A histidine, able to give or accept a hydrogen bond, sits among the largely hydrophobic side chains of a site on the PpiC domain-containing protein of Nitratifractor sp. That protein is the target of a helical minibinder of 67 residues. The structures and binding effects described here are inferred by computation, and none has been observed experimentally.

The target sequence is: MFKAPEQVHARHILVKSEKEAKEIIDALKALKGDKLKAKFVELAKAKSTGPSGPKGGDLGYFGKGQMVKEFQDAAFALKNGELTTAPVKTQFGYHIIFVEDKKPAGVAPFEQVKKSIMAKMRQEQFKKVVDDAINKEKASVKVSNSLESSDSNTTK

The binder starts as: MSFEEIMEEYRRRMENAESPEEVDRYFDELIRKLEENGYPPIDGLPYAYRAKDAAMERIERERRRRQ

The two are predicted to dock like this:
């Protein structure tokens, strides 16, 4: 029968400073395999400001439509055992993301797939509205948020 | 309240919800509660969506059973 959409198992480290995020990436980028994961977990426990930090940044599995766009796009672009090569900025700070596993998309019951797509579309539209309001308030942004000037965008 | 306590309380509320509208309301309240307590929601979103989906599936099964 049908299977769930693509899932990733990821960890993250959240910090407030882009400089600190870059330092963490530099400390990790030469490592691979079990050494990379172990050091990632150590740094998450030592440095992450997110609630998952004490658990090594572990987020478990998640699918598309279940995270803010910037985080989701970065996580789903990684292969198993990879980390982000640049800090990922969200409204919460700067993230370093490590993917432990990806489960490929399968065939799922139509209604479950429909619900996932609709939830994703609502989350993306809501995020866009908030981001546009923030950008307008700053008044210094020369380029409006062009990612979502059309409500017809169904992917990020 | 701790992050884990907030997550479990709202998982329970969604599990016991009687309508999709209640599930959505509890999901939104969960996100707001995390932010009010200084927790970025990203760490909770995967668990929150699993709880929401499970609650929605249960409600749909119960609705079909009444038909």
């Amino acid at each position: 029968m049908f299977k769930a959409p693509e899932q990733v198992h990821a960890r993250h480290i959240l910090v407030k400073s882009e400089k600190e995020a870059k330092e963490i990436i530099d400390a990790l980028k030469a490592l691979k395999g079990d050494k990379l994961k172990a050091k990632f977990v150590e740094l998450a426990k030592a440095k992450s400001t997110g609630p998952s930090g004490p658990k090594g940044g572990d987020l478990g599995y998640f699918g598309k439509g279940q995270m803010v766009k910037e985080f989701q796009d970065a996580a789903f672009a990684l292969k198993n055992g990879e980390l982000t090569t640049a800090p990922v900025k969200t409204q919460f700070g700067y993230h370093i993301i490590f993917v432990e596993d990806k489960k490929p998309a399968g065939v799922a019951p139509f209604e479950q797939v429909k619900k996932s797509i609709m939830a994703k579309m609502r989350q993306e539209q809501f995020k866009k509205v908030v981001d546009d309001a923030i950008n307008k308030e700053k008044a210094s942004v020369k380029v409006s948020n062009s990612l979502e000037s059309s409500d017809s965008n169904t992917t990020k | 309240m701790s992050f884990e306590e907030i997550m479990e309380e709202y998982r329970r509320r969604m599990e016991n919800a009687e309508s999709p509208e209640e599930v959505d309301r509890y999901f939104d309240e969960l996100i707001r509660k995390l932010e009010e307590n200084g927790y970025p929601p990203i760490d909770g979103l995967p668990y929150a969506y699993r709880a929401k989906d499970a609650a929605m599936e249960r409600i749909e099964r119960e609705r079909r059973r009444r038909q």

The histidine is the target's His12, and both it and Ser52 form hydrogen bonds with Asp43, near the beginning of the binder's third helix. Next door, the binder's Ile42 lies against Met67, Val68, Phe71 and Phe92 of the target, while its Phe3, Tyr39 and Pro40 gather around the target's Pro51. Each step mutates the baseline, meaning the best design so far, and is compared with it.

The first step puts leucine in place of Arg50, in the binder's third helix, and is predicted to strengthen binding. Arginine donates a hydrogen bond to the backbone of the target's Tyr61, whereas leucine only grazes the target's Gln123. The binder shifts, and its Pro40 leaves the target's Pro51. These contacts do not explain the gain, but Leu50 enters the baseline.

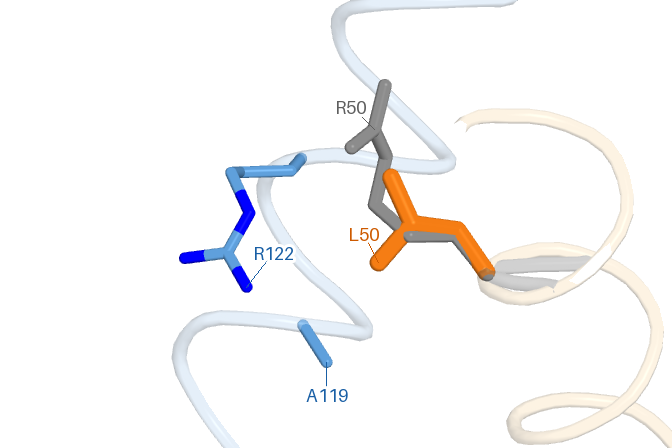
Leucine in place of Arg50, with the old side chain in gray, the new one in orange and the target's Ala119 and Arg122 in blue. Only one of the repeated predictions is pictured each time, with dashes for its possible hydrogen bonds; the discussion ignores those that don't recur across predictions.

Phenylalanine in place of the binder's Ile42, together with glutamate in place of Asp43, is predicted to destabilize the complex severely. The original pair covers the target's hydrophobic patch around Met67 and bonds to its His12 and Ser52; the variant cannot be placed reliably. Both new side chains are larger, so crowding is plausible, though either could be responsible.

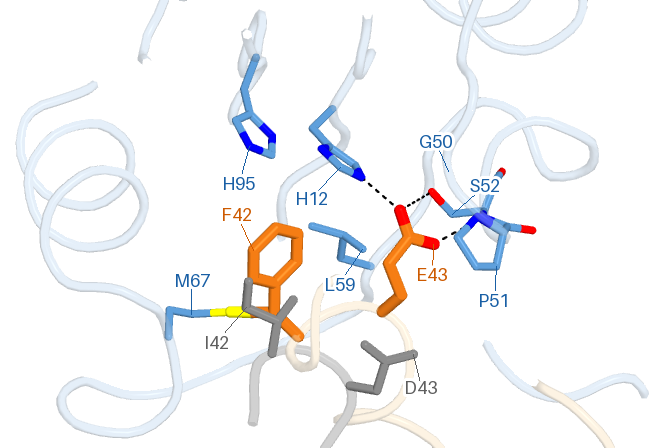
Phenylalanine in place of Ile42 and glutamate in place of Asp43, with target residues including His12, Ser52, Met67 and His95.

With serine in place of Leu45 and glutamate in place of Pro46, the binder's hold is predicted to weaken greatly. Both original residues rest on the target's Met67, and the proline also meets its Leu59 and Phe62. No dependable arrangement emerges for the variant, perhaps because polar side chains make poor partners for this nonpolar surface.

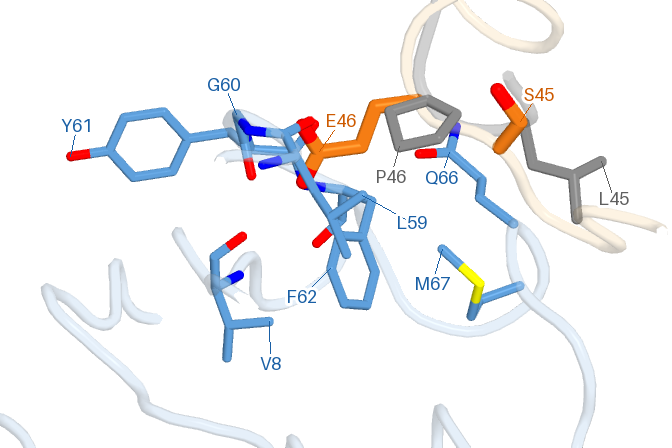
Serine in place of Leu45 and glutamate in place of Pro46, with target residues including Leu59, Phe62 and Met67.

Aspartate in place of Arg11, in the binder's first helix, is predicted to weaken binding sharply. The arginine lies against the target's Lys127 despite their shared positive charge, so an acid might seem a better neighbor, yet the variant's position becomes uncertain. The long arginine side chain may supply useful packing, or aspartate may unsettle the helix; the contacts leave the cause open.

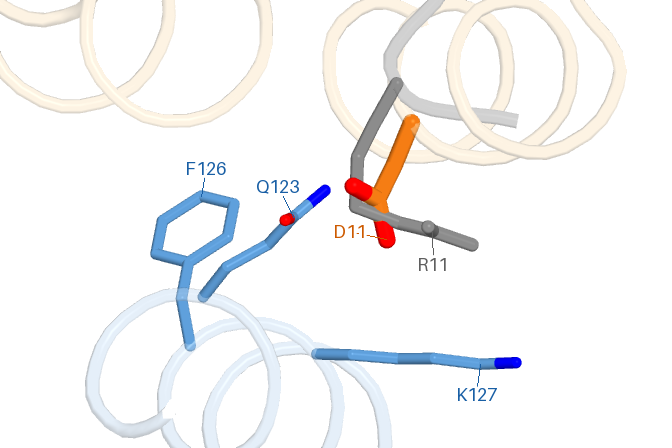
Aspartate in place of Arg11, with the target's Gln123, Phe126 and Lys127.

Alanine in place of the binder's Pro41 and aspartate in place of Leu50 are predicted to leave binding essentially unchanged. Position 41 trades the target's Phe92 for Phe126, and position 50 trades a faint contact with the target's Gln123 for one with Gln66. As the binder moves, its Asp28 reaches the target's Val129, and its Ile31 meets both Phe126 and Val129. Gains may offset losses here, and neither mutation is kept.

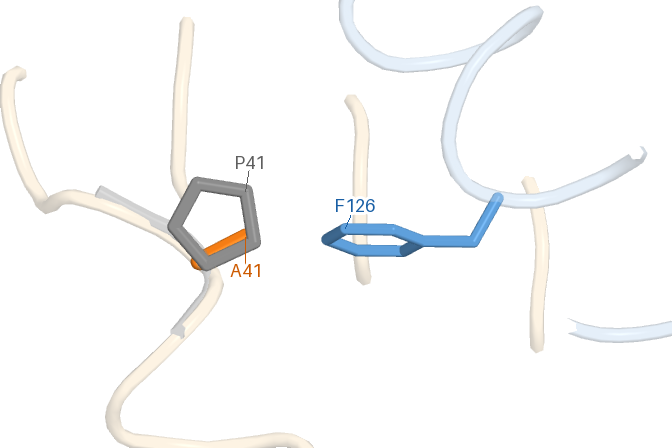
Alanine in place of Pro41, with the target's Phe126.

The next step, valine in place of the binder's Pro41 and glutamate in place of Tyr47, is predicted to stabilize the complex. Valine preserves the contact with the target's Phe92, while glutamate gives up tyrosine's marginal contacts with the target's Leu59 and Phe126. In the adjusted pose, the binder's Pro40 regains the target's Pro51, and its Asp43 loses packing against the target's Ser52 but keeps the hydrogen bonds. Valine may suit the aromatic ring, or glutamate an exposed position. Their effects cannot be separated, and both are carried forward.

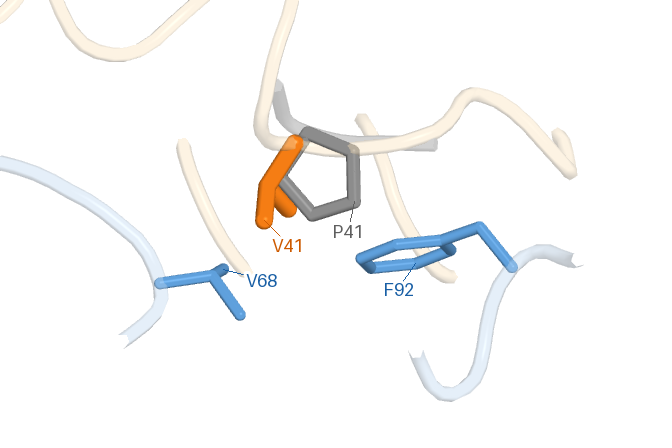
Valine in place of Pro41, with the target's Val68 and Phe92.

On its own, glutamate in place of the binder's Pro46 is predicted to destabilize the complex greatly. The proline ring fits against Leu59, Phe62 and Met67 of the target, and without it no convincing binding mode is found. This mutation therefore suffices without any change at position 45, probably because it brings a charge onto a hydrophobic patch and removes a compact, rigid ring.

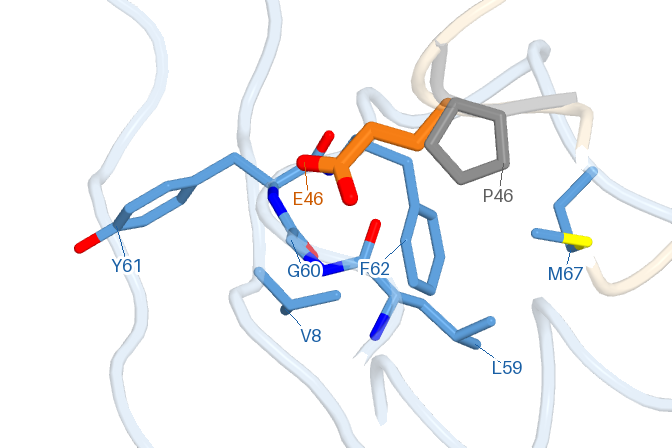
Glutamate in place of Pro46, with target residues including Leu59, Phe62 and Met67.

Asparagine in place of the binder's Asp43, paired with phenylalanine in place of Tyr49, is predicted to weaken binding drastically. In the baseline, aspartate bonds to the target's His12 and Ser52, and tyrosine leans on its Gln66; the variant's contacts cannot be assigned. Both mutations roughly preserve shape, which suggests that the acid's charge and bonding pattern, or the tyrosine hydroxyl, matter.

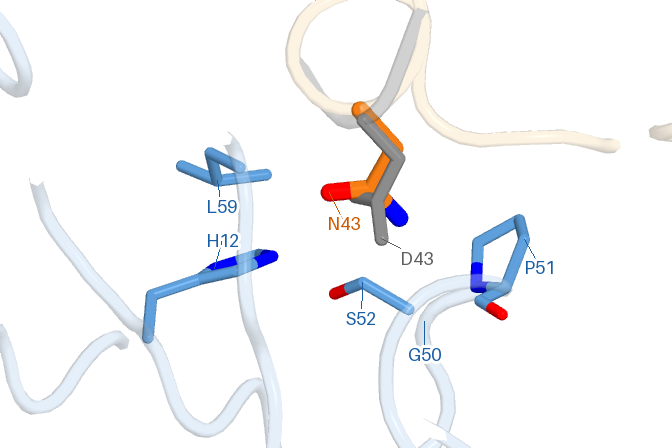
Asparagine in place of Asp43, with the target's His12, Gly50, Pro51, Ser52 and Leu59.

At the same binder positions, valine in place of Asp43 and aspartate in place of Tyr49 are predicted to destabilize the complex profoundly. No trustworthy pose remains. Valine's side chain cannot form hydrogen bonds with the target's His12 or Ser52, and aspartate offers no ring to its Gln66, so either loss could contribute.

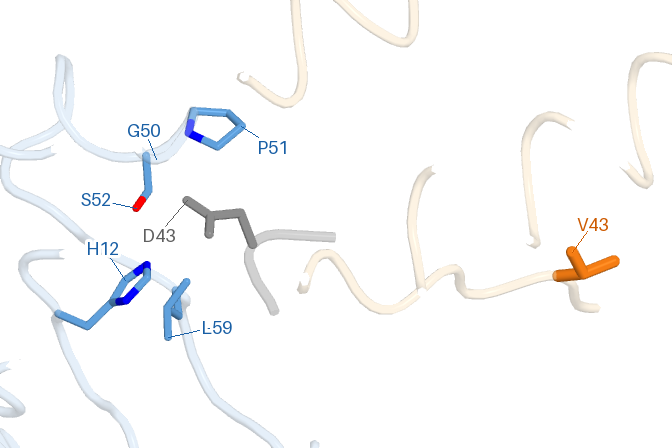
Valine in place of Asp43, with target residues including His12, Pro51 and Ser52.

A single binder mutation, alanine in place of Asp43, is predicted to weaken binding severely. It removes the carboxylate that engages the target's His12 and both the side chain and backbone of its Ser52, and the binder no longer has a well-defined position. Since alanine is too small to cause crowding and nothing else changes, the aspartate's own interactions appear to anchor the interface.

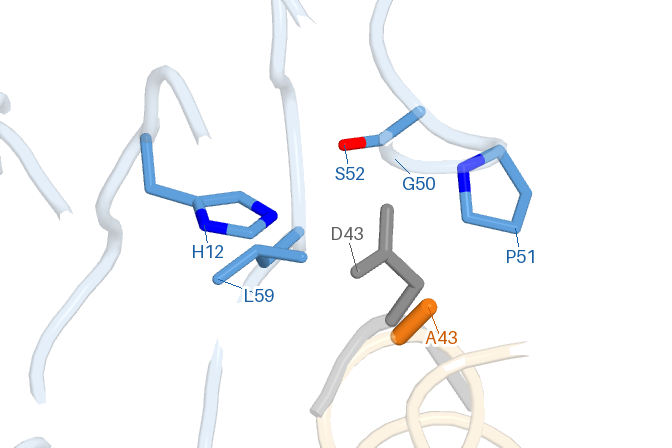
Alanine in place of Asp43, with target residues including His12, Ser52 and Leu59.

Glutamate in place of Asp24, in the binder's second helix, and asparagine in place of Asp53, in its third, are predicted to strengthen binding. Position 24 has no lasting target contact before or after, and position 53 merely brushes the target's Gln66 in both forms. Elsewhere, the binder's Ile42 gains contact with the target's Thr90. The benefit may be indirect, since glutamate generally suits helices better than aspartate, but neither mutation is tested alone. Both join the baseline.

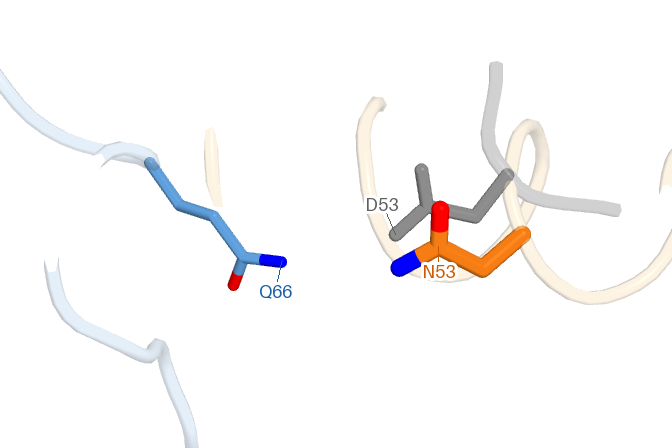
Asparagine in place of Asp53, with the target's Gln66.

Putting valine in place of the binder's Ile42 and isoleucine in place of Leu45 is predicted to destabilize the complex sharply. Ile42 spans the target's Met67, Val68, Phe71, Thr90 and Phe92, with Leu45 also on Met67, whereas the variant finds no reliable fit. Both replacements remain hydrophobic, so length or branching seems to matter at one or both positions.

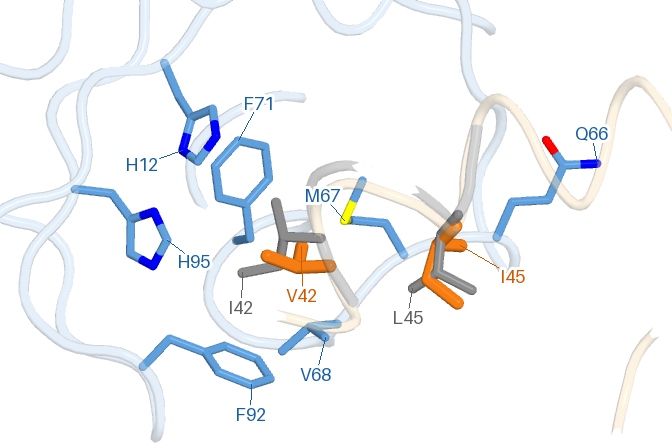
Valine in place of Ile42 and isoleucine in place of Leu45, with target residues including Met67, Val68, Phe71 and Phe92.

When the binder carries serine in place of Tyr49 and lysine in place of Arg61, binding is predicted to weaken greatly. Serine still touches the target's Gln66 and adds a hydrogen bond to its backbone, while position 61 has no persistent contact either way. The binder moves, restoring packing between its Asp43 and the target's Ser52. These contacts do not account for the decline, although the loss of tyrosine's broad ring may contribute.

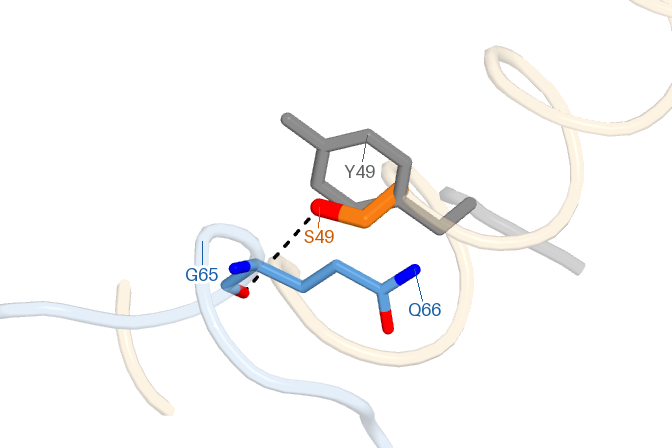
Serine in place of Tyr49, with the target's Gly65 and Gln66.

Leucine in place of the binder's Phe3, combined with glutamate in place of Asp43, is predicted to destabilize the complex drastically. The original residues both meet the target's Pro51, and the variant has no credible placement. Glutamate keeps the charge but may reach too far to bond well with the target's His12 and Ser52. That would fit its earlier appearance, though a second mutation clouds both cases.

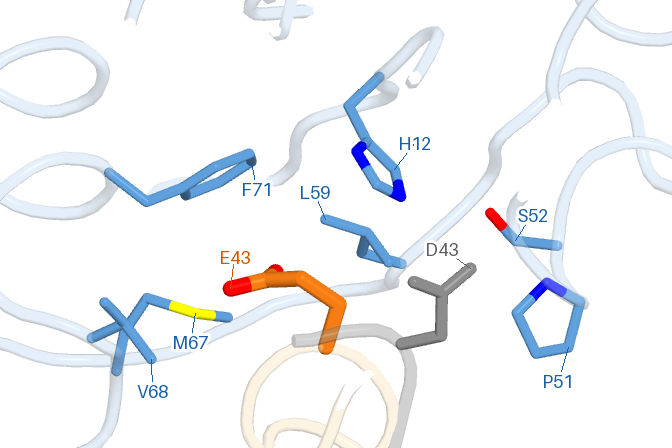
Glutamate in place of Asp43, with target residues including His12, Pro51 and Ser52.

A step with isoleucine in place of the binder's Val41 and phenylalanine in place of Asp43 is predicted to weaken binding profoundly. Valine's contact with the target's Phe92 and aspartate's hydrogen bonds give way to an unresolved interface. A bulky ring at the polar anchor is the likelier cause, given the alanine result, but isoleucine's share is unknown.

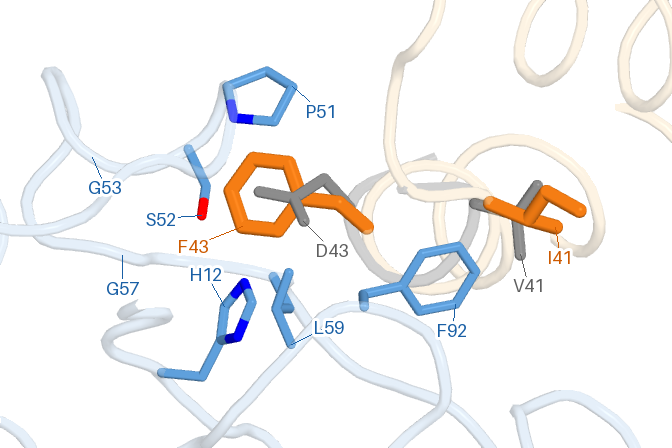
Isoleucine in place of Val41 and phenylalanine in place of Asp43, with target residues including His12, Ser52 and Phe92.

Valine in place of Ala51, in the binder's third helix, is predicted to make no appreciable difference to binding. The pose changes, but neither side chain consistently reaches the target, which may explain the tolerance. The baseline retains alanine.

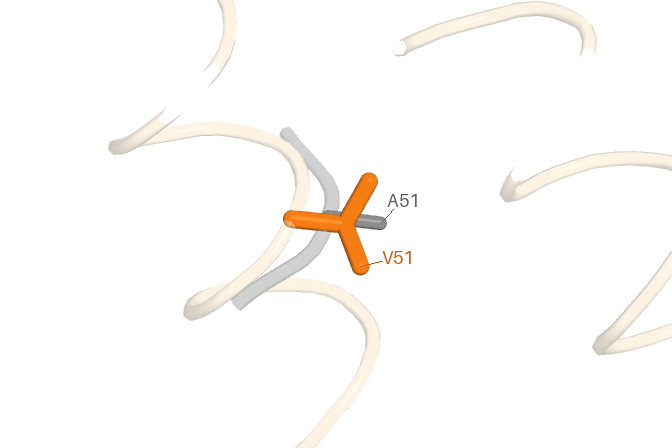
Valine in place of Ala51, with no target residue near enough to be drawn.

The best design overall thus has glutamate in place of Asp24, valine in place of Pro41, glutamate in place of Tyr47, leucine in place of Arg50 and asparagine in place of Asp53. Together these mutations are predicted to strengthen binding greatly over the start, and the interface is modelled with confidence.

Its sequence is: MSFEEIMEEYRRRMENAESPEEVERYFDELIRKLEENGYPVIDGLPEAYLAKNAAMERIERERRRRQ

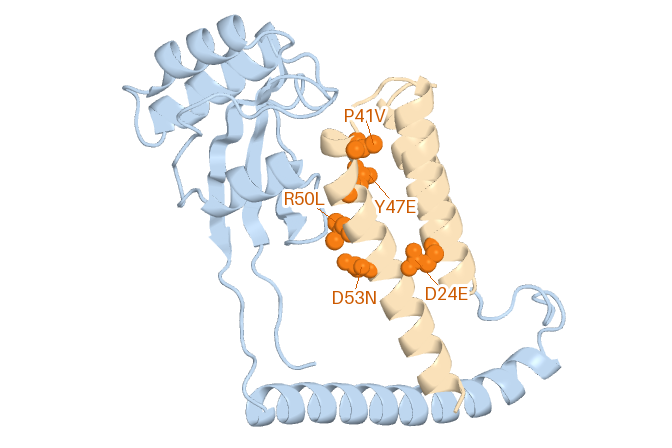
The whole final complex, with the target in pale blue, the binder in pale orange and the side chains that differ from the start as orange spheres.

For this target, the predictions favor a short acidic anchor surrounded by closely fitted hydrophobic side chains. The binder's Asp43 supplies the anchor against the target's His12 and Ser52, and every variant that replaces it fares far worse, although only alanine is tested alone. Around it, the favored binder has Ile42 on the target's patch formed by Met67, Val68, Phe71, Thr90 and Phe92, Leu45 on Met67, and the compact Pro46 against Leu59, Phe62 and Met67. At the rim, the binder's Phe3, Tyr39 and Pro40 enclose the target's Pro51, its Val41 meets the target's Phe92, and its Tyr49 covers the target's Gln66.

The predictions argue against glutamate at binder position 46 and aspartate at position 11. Less directly, through paired mutations, they discourage reshaping the binder's Ile42 or Leu45 and shrinking its Tyr49. They favor keeping this core intact and varying the positions around it, without assuming that an added hydrogen bond or a complementary charge will help.